# Side-chain swaps in an antibody Fv against a DUF4145 domain-containing protein

Target, a eukaryotic DUF4145 domain-containing protein: MGQGSSKYAHASNDYELVIKCSKELEFILEHDFSATGRGLHEKISSATNLPPELARQMRYLATIRNKLIHERGFDAIPDRANFIAKFEQSAKELETIVKARRGPSGDGACIIM

Starting Fv: VH: QVQLQESGPGLVKPSETLSLTCTVSGFSVSTAIIHWVRQAPGKGLEWLGVIYKNGATTYNTPFTSRLTISVDTSKNQFSLKLSSVTAADTAVYYCARENDMYFDHWGQGTLVTVSS VL: EIVLTQSPDFQSVTPKEKVTITCRASQSVSVVLHWYQQKPDQSPKLLIKHATTLQSGIPSRFSGSGSGTDFTLTINSLEAEDAATYYCQQGLTTPLTFGQGTKLEIK

Backbone model:
């Protein structure tokens, strides 16, 4: 479970937070899910065999990022703690899928039951 | 242009299976996310379920045992089957396309009446 | 399940007046809250997406505000064609849910 991980909570502002989160998810999707596209939304849509509810959760993250970047007057994440929790949950689920695709031995990342 | 059109029988007998199709055009079926929503006469909107581009489905809790949503890409059609219907299933049934977590296009709706 | 409660259920309104409809969610939906208009015998039509973003082709007299649990749809100068039922909808978490609806009539 990602309890106590505060590296994303330490982002100096919400813009930094969404950039860090988006970069992490986009990297995983590109490298491990054959995703293409310019941004997180497009990569979620093009990713191979992505579970639907995980995809929906990541689309929420992408929506918040896009509103912060493009929408005048939208200058903060409405529920920052929830945003961080959903990001960490998404990254953990993606990691679990990647380990399953590589086989039982995995790469030694966090073990999940 | 993006279009969705529901079709099916207007009358279904109790205990039988309600079967509907949603024929689509103006977008790729293989990339679409399609929802089914119904509205009992004079009542509000009730979400039934969704089918994603990979064929996975998620159903609203009361319908998990009776509802099947499917797609036939060769016909540009989505289908809904609701088994063991009762009068409570009388409603206008809509298909709707999701874009970015909202419904940007809706079909016209088709009324299904469950009656002896 | 996230319950959306609209207020009021019904309102009779004079043309040119400002109308406010509220939607309260039982738990946070962030900004993933949308508004639809439905006229008699028609399918719903998207008005506002993601709480505040006006859908293309919708008149600028419509606006939306809010985040988290409390949301508002505003019609700044009501026109006769705005007589309809209005629904909020959360798209964040399945099962997706709608508010019970607000019916507006013209006096």
């Amino acid at each position: 479970m990602g309890q106590g991980s505060s590296k994303y909570a330490h982002a100096s502002n919400d813009y930094e937070l969404v950039i860090k989160c988006s970069k992490e998810l986009e990297f995983i999707l590109e490298h491990d899910f054959s995703a293409t596209g310019r941004g997180l939304h497009e990569k979620i849509s093009s990713a191979t065999n992505l579970p639907p509810e995980l995809a929906r959760q990541m689309r929420y993250l992408a929506t918040i990022r896009n509103k912060l970047i493009h929408e005048r007057g939208f200058d903060a994440i409405p529920d920052r703690a929830n945003f961080i929790a959903k990001f960490e949950q998404s990254a953990k689920e993606l990691e679990t899928i990647v380990k399953a695709r590589r086989g039982p031995s995995g790469d030694g990342a966090c073990i999940i039951m | 242009q993006v279009q969705l059109q529901e079709s099916g029988p207007g009358l279904v007998k109790p205990s039988e299976t309600l079967s509907l199709t949603c024929t689509v055009s103006g977008f790729s079926v293989s990339t679409a996310i399609i929802h089914w929503v119904r509205q009992a006469p004079g009542k509000g909107l009730e979400w039934l379920g969704v089918i994603y581009k990979n064929g996975a489905t998620t159903y609203n809790t009361p319908f998990t045992s009776r509802l099947t949503i499917s797609v036939d890409t060769s016909k540009n059609q989505f289908s809904l089957k609701l088994s063991s219907v009762t009068a409570a299933d009388t409603a206008v049934y809509y298909c709707a396309r999701e874009n970015d977590m909202y419904f940007d296009h809706w079909g016209q709706g088709t009324l299904v009446t469950v009656s002896s | 399940e996230i319950v959306l409660t609209q207020s009021p259920d019904f309102q009779s309104v004079t043309p040119k007046e400002k109308v406010t409809i509220t939607c309260r969610a039982s738990q946070s939906v962030s900004v993933v809250l949308h508004w639809y208009q439905q006229k008699p015998d028609q399918s719903p039509k998207l008005l506002i997406k993601h709480a505040t973003t006006l859908q293309s082709g919708i008149p600028s007299r419509f606006s939306g505000s809010g985040s988290g649990t409390d949301f508002t749809l505003t019609i700044n100068s009501l026109e006769a064609e705005d007589a309809a039922t209005y629904y909020c909808q959360q798209g964040l978490t399945t099962p997706l849910t709608f508010g019970q609806g607000t019916k507006l009539e013209i006096k």

The structures and binding outcomes described here were all predicted by computation, and none was measured. Binder residues carry H: or L: for the heavy or light chain and are numbered sequentially along each. Target residues have no prefix.

The site was largely helical. Its center comprised Arg56, Arg59 and Tyr60, flanked by His41, Ser45, Pro52 and Glu53 and by a stretch from Thr63 to Pro78. In the starting model, H:Met101 of CDR-H3 lay against the central residues, and H:Glu98 formed a salt bridge with Arg56. CDR-H2 met Ser45, Pro52 and Glu53, while the light chain reached from Glu53 across Tyr60 to Pro78. This design served as the first lead.

## 1. L:T53S

L:T53S was predicted to leave binding as it was. The CDR-L2 threonine had hydrogen-bonded to Glu71, whereas serine only grazed Lys67, suggesting that the bond contributed little. The swap was not kept.

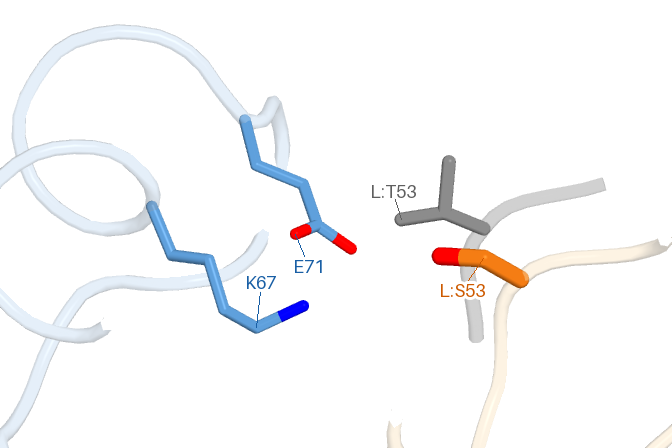
L:T53S beside Lys67 and Glu71, with the old side chain in gray, the new one in orange and target residues in blue. These views use one predicted model apiece and draw its polar contacts as dashes; the discussion ignores those that don't recur across predictions.

## 2. L:H50Q

When modeled, L:H50Q appeared to leave binding unaffected. Glutamine reproduced this CDR-L2 histidine's contact with Thr63 and its backbone hydrogen bond to Lys67. Added packing against Lys67 and a new bond from H:Tyr52 to Arg56 brought no evident benefit, and histidine stayed.

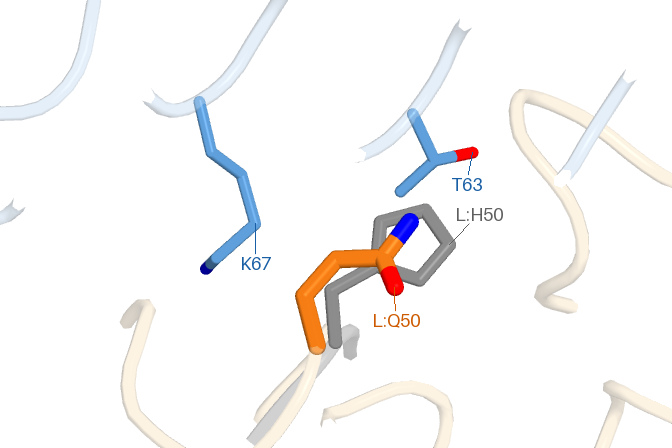
L:H50Q with target residues Thr63 and Lys67.

## 3. H:M101L

Computationally, the variant carrying H:M101L bound more favorably than the current lead, which it replaced. Both side chains rested against Arg56, Arg59 and Tyr60, so the contacts alone did not explain the gain. Leucine is less flexible and may have settled at lower cost against the aromatic ring and the arginines' hydrocarbon stems.

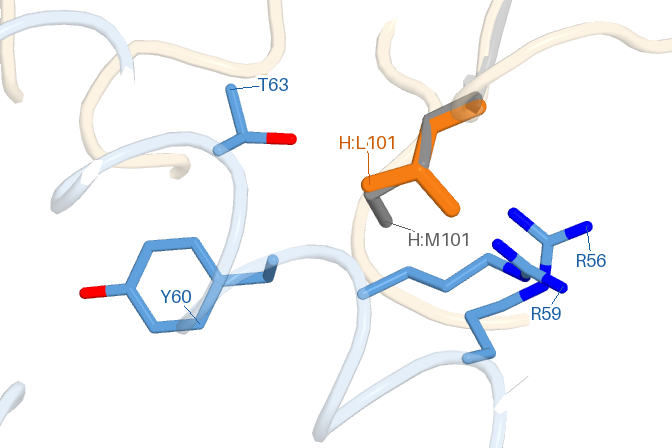
H:M101L among target residues Arg56, Arg59, Tyr60 and Thr63.

## 4. H:L101K + L:L92Y + L:T94A

H:L101K + L:L92Y + L:T94A seemed to diminish predicted affinity sharply and was dropped. Previously, both leucines had touched Tyr60, and L:Thr94 had hydrogen-bonded to Glu53. The variant could not be placed reliably on the target. Lysine beside Arg56 and Arg59 plausibly caused repulsion, but its effect could not be separated from the others.

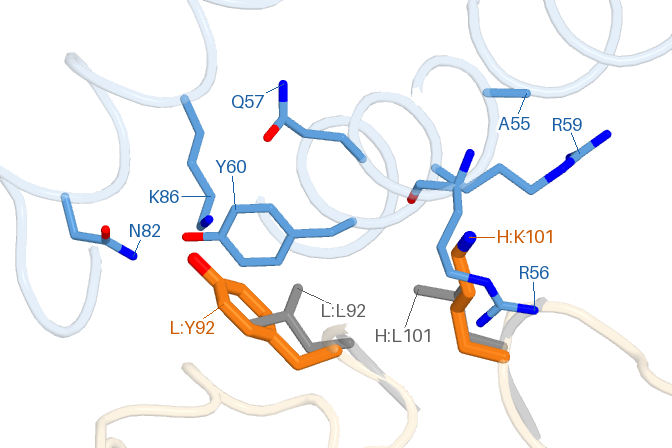
H:L101K and L:L92Y overlaid on the earlier design's pose, near target residues including Arg56, Arg59 and Tyr60.

## 5. L:G91S

L:G91S left computed binding essentially unchanged. This CDR-L3 position bonded to Arg56 through its backbone, which serine could do as well as glycine. Packing between L:Leu96 and Arg56 was lost without apparent cost, and the current lead stood.

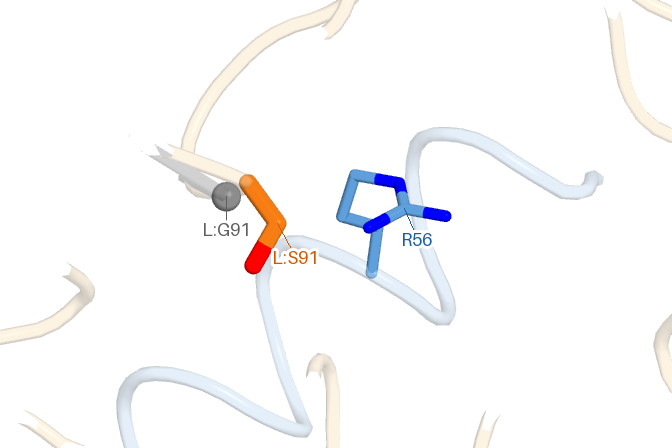
L:G91S next to target Arg56.

## 6. H:N54L

The model of H:N54L showed no appreciable effect on binding. Asparagine had brushed Leu50, and leucine brushed Asn49 instead. This CDR-H2 position probably lay too near the rim for a hydrophobic side chain to help, and asparagine was retained.

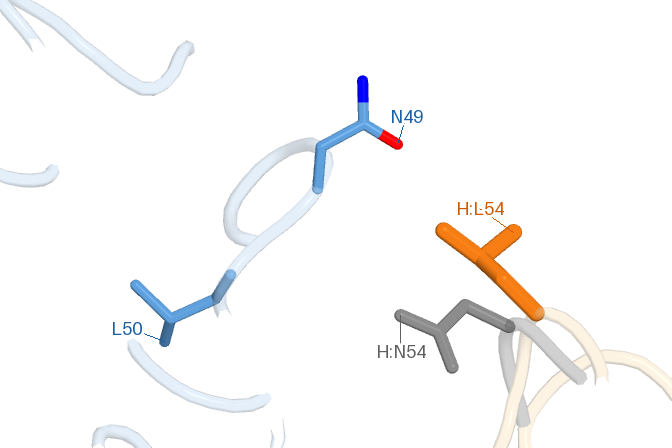
H:N54L with target residues Asn49 and Leu50.

## 7. L:T53M

In the calculations, the L:T53M variant bound comparably to the current lead and was not adopted. In that lead's model, threonine made only glancing contact with Lys67 and Glu71, and methionine did the same. Together with the serine result, this suggested a tolerant position.

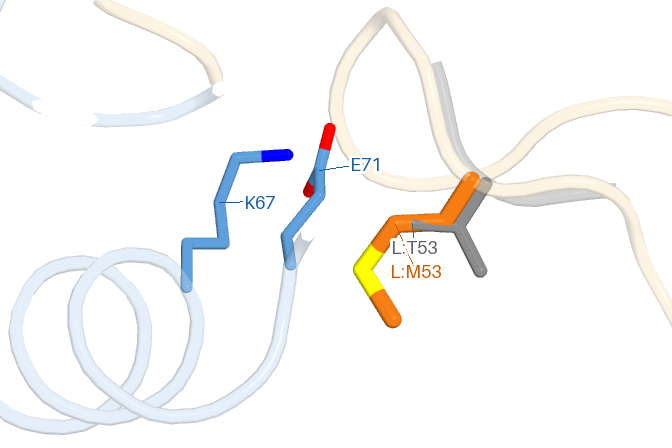
L:T53M near target residues Lys67 and Glu71.

## 8. H:T58V + L:S28Y + L:T94R

H:T58V + L:S28Y + L:T94R appeared to lower modeled affinity greatly and was set aside. H:Thr58 and L:Thr94 had both hydrogen-bonded to Glu53, while L:Ser28 had scarcely reached Asp79. No dependable binding arrangement emerged. Removing both hydroxyls near Glu53, or crowding the interface with larger residues, could have been responsible.

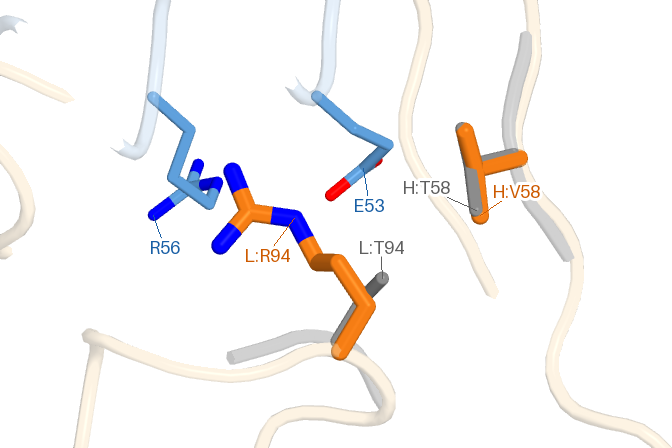
L:T94R and H:T58V superimposed on the earlier design's pose, with target Glu53 and Arg56.

## 9. H:D100E

H:D100E strengthened predicted binding and joined H:M101L in the current lead. The CDR-H3 aspartate had hydrogen-bonded to Thr63, whereas glutamate lay against His41. Because the charge was conserved, the benefit probably came from the longer reach of the side chain.

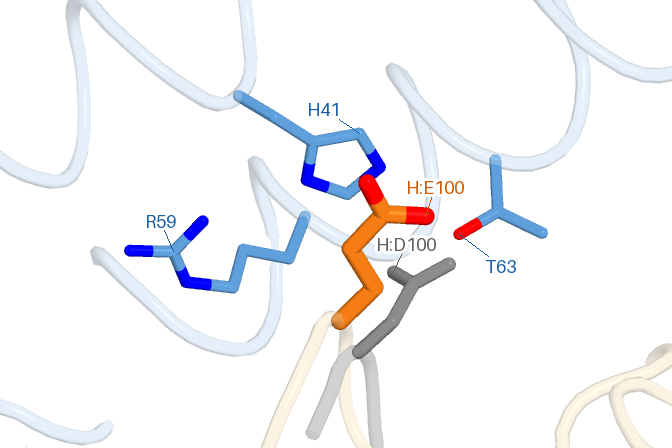
H:D100E among target residues His41, Arg59 and Thr63.

## 10. L:G91E

As modeled, L:G91E appeared to impair binding, so glycine stayed. The backbone bond to Arg56 survived and L:His50 gained packing against Lys67, but H:Leu101 lost its contact with Arg56. Since serine had been tolerated, glutamate's bulk or charge may have disturbed the arrangement around the arginine despite their opposite charges.

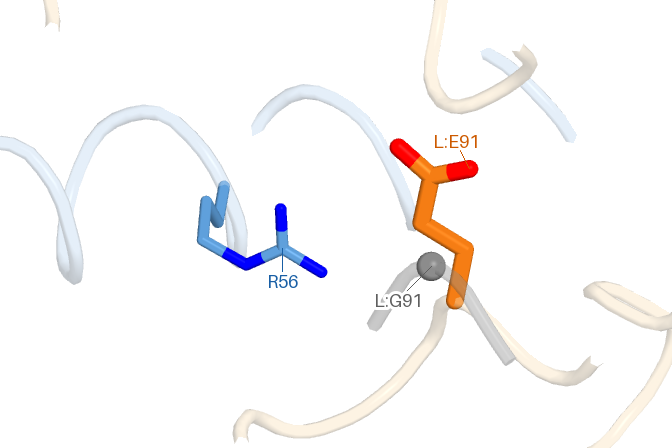
L:G91E beside target Arg56.

## 11. L:S30M

The L:S30M variant was computed to bind far less favorably than the current lead and was discarded. Serine in CDR-L1 had sat against Tyr60, and with methionine the position of the Fv became uncertain. The space beside the ring may have had room only for a small residue.

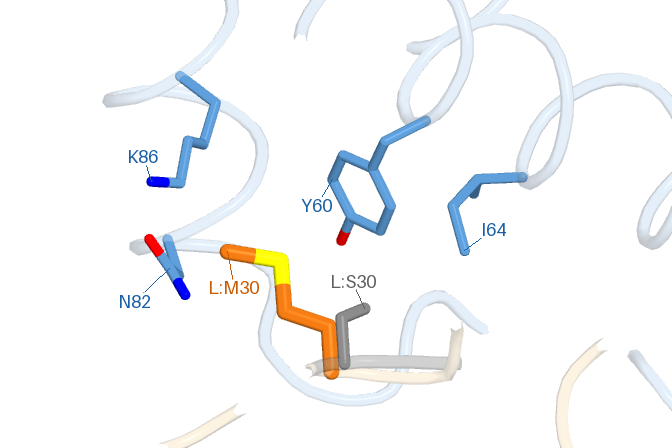
L:S30M with target residues Tyr60, Ile64, Asn82 and Lys86.

## 12. H:K53R

H:K53R seemed to leave predicted affinity intact. Arginine preserved the packing against Ser45, but gave up lysine's hydrogen bonds to the backbone of Ser45 and Ala47 and brought its positive charge near Arg59. The contacts did not explain why this cost so little. Lysine was kept.

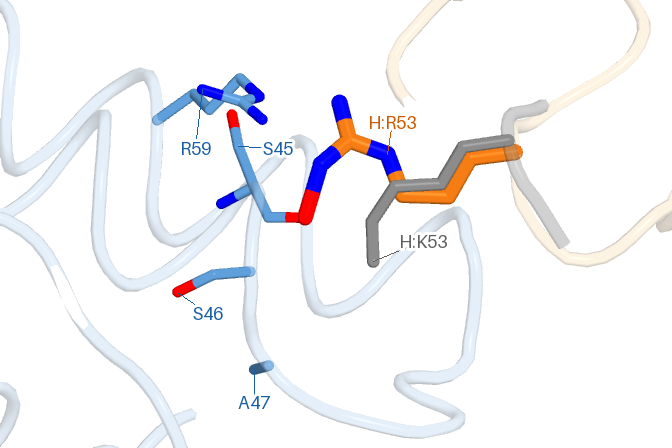
H:K53R near target residues Ser45, Ser46, Ala47 and Arg59.

## 13. H:E98Y

H:E98Y severely weakened computed binding and was not carried forward. Glutamate had formed the salt bridge with Arg56, and the tyrosine variant yielded no trustworthy complex. Loss of the charge pair was a likely cause, although the bulky ring may also have interfered.

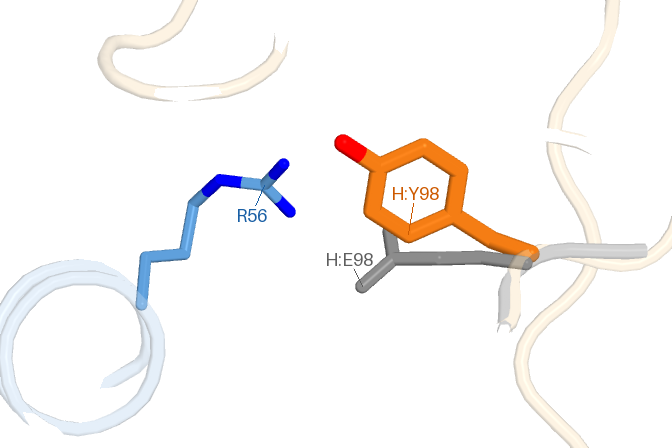
H:E98Y laid onto the earlier design's pose, beside target Arg56.

## 14. H:Y52F + L:V31A + L:T53G

Modeled together, H:Y52F + L:V31A + L:T53G appeared to impair binding greatly, and the current lead stood. H:Tyr52 had contacted Pro52, L:Val31 had nestled among Ile64, Lys67 and Phe74, and L:Thr53 had bonded to Glu71. The variant's placement was too uncertain to assign contacts. Trimming the valine may have left a hydrophobic patch uncovered, but no swap was tested alone.

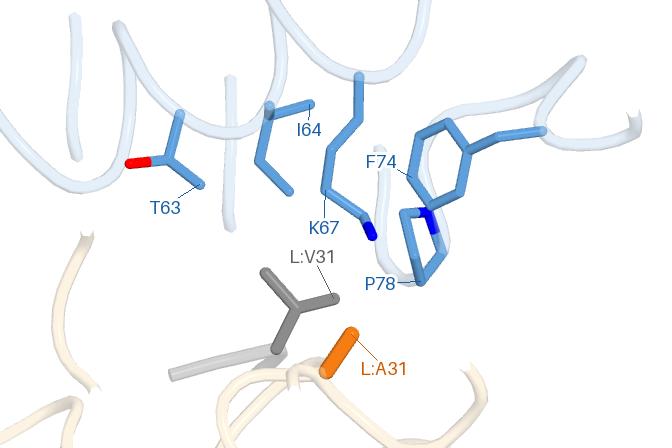
L:V31A with target residues Thr63, Ile64, Lys67, Phe74 and Pro78.

## 15. H:L101E

Computationally, the H:L101E variant bound far worse than the current lead, so leucine remained. Glutamate exchanged the packing against Arg56, Arg59 and Tyr60 for a hydrogen bond to the Tyr60 backbone. Elsewhere, H:Tyr52 gained a bond to Arg56, and L:Thr53 lost its bond to Glu71. Despite the nearby arginines, this position apparently needed nonpolar contact more than a complementary charge.

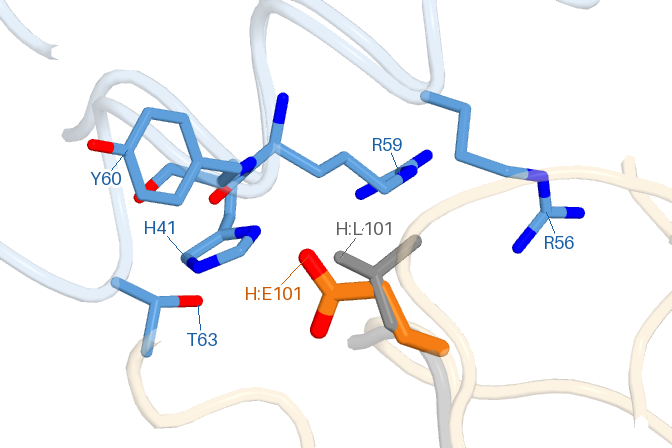
H:L101E among target residues His41, Arg56, Arg59, Tyr60 and Thr63.

## 16. H:Y52D + H:A56V + L:V32I

H:Y52D + H:A56V + L:V32I seemed to enhance predicted affinity, and the variant became the current lead. H:Asp52 only skimmed Leu50 and Pro52, giving up tyrosine's packing against the proline. H:Val56 now met Pro52, where alanine had made no consistent contact in the preceding lead. L:Ile32 kept valine's contact with Tyr60 and also reached Thr63. The larger aliphatic residues may have improved the fit, although the gain could be assigned only to the set.

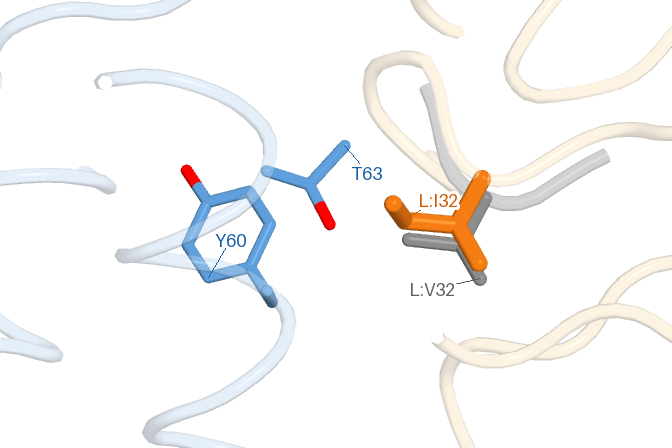
L:V32I with target residues Tyr60 and Thr63.

## 17. L:L96W

L:L96W was predicted to weaken binding and was not kept. The CDR-L3 leucine had pressed against Arg56, which tryptophan hardly touched. Arg56 also lost its salt bridge with H:Glu98 and its bond to the L:Gly91 backbone, while H:Lys53 ceased packing against Ser45. The large indole probably disrupted the network around the arginine.

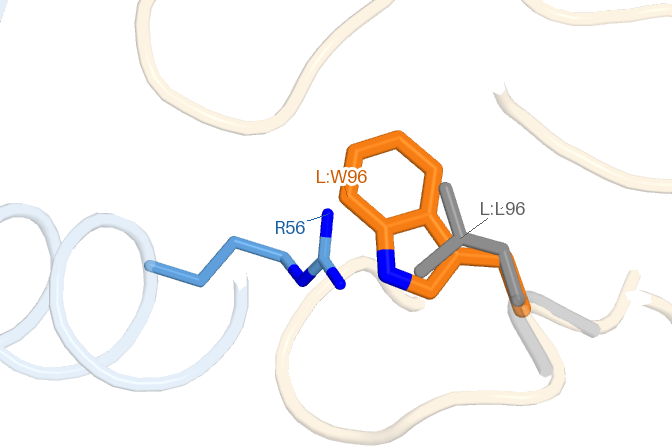
L:L96W next to target Arg56.

## The best design and what the predictions favored

Variant 16 ranked highest, with predicted binding far better than that of the start. It carried H:Y52D + H:A56V + H:D100E + H:M101L + L:V32I.

Final Fv: VH: QVQLQESGPGLVKPSETLSLTCTVSGFSVSTAIIHWVRQAPGKGLEWLGVIDKNGVTTYNTPFTSRLTISVDTSKNQFSLKLSSVTAADTAVYYCARENELYFDHWGQGTLVTVSS VL: EIVLTQSPDFQSVTPKEKVTITCRASQSVSVILHWYQQKPDQSPKLLIKHATTLQSGIPSRFSGSGSGTDFTLTINSLEAEDAATYYCQQGLTTPLTFGQGTKLEIK

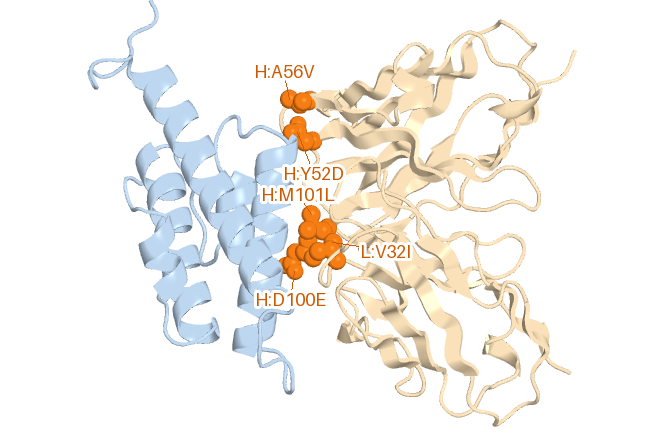
The whole final complex, with the target in pale blue, the binder in pale orange and side chains that differ from the start as orange spheres.

The predictions favored a binder organized around target Arg56 and Tyr60. Arg56 was best served by an acidic partner at H:Glu98, a small residue at L:Gly91 and moderate aliphatic bulk at L:Leu96. At H:Leu101, which spanned Arg56, Arg59 and Tyr60, leucine was preferred to methionine and strongly preferred to glutamate. Tyr60 was further enclosed by the small L:Ser30 and the aliphatic L:Ile32 and L:Leu92.

Around this center, the models favored the longer acid H:Glu100 against His41. Combined swaps gave less direct support for nonpolar packing by H:Val56 on Pro52 and by L:Val31 on Ile64 and Phe74, and for a hydroxyl at L:Thr94 facing Glu53. H:Lys53, H:Asn54, L:His50 and L:Thr53 tolerated the single swaps tried without benefiting from them.

The predictions argued against replacing the H:Glu98 salt bridge, putting charge at H:Leu101, or fitting much larger side chains at L:Ser30, L:Gly91 or L:Leu96.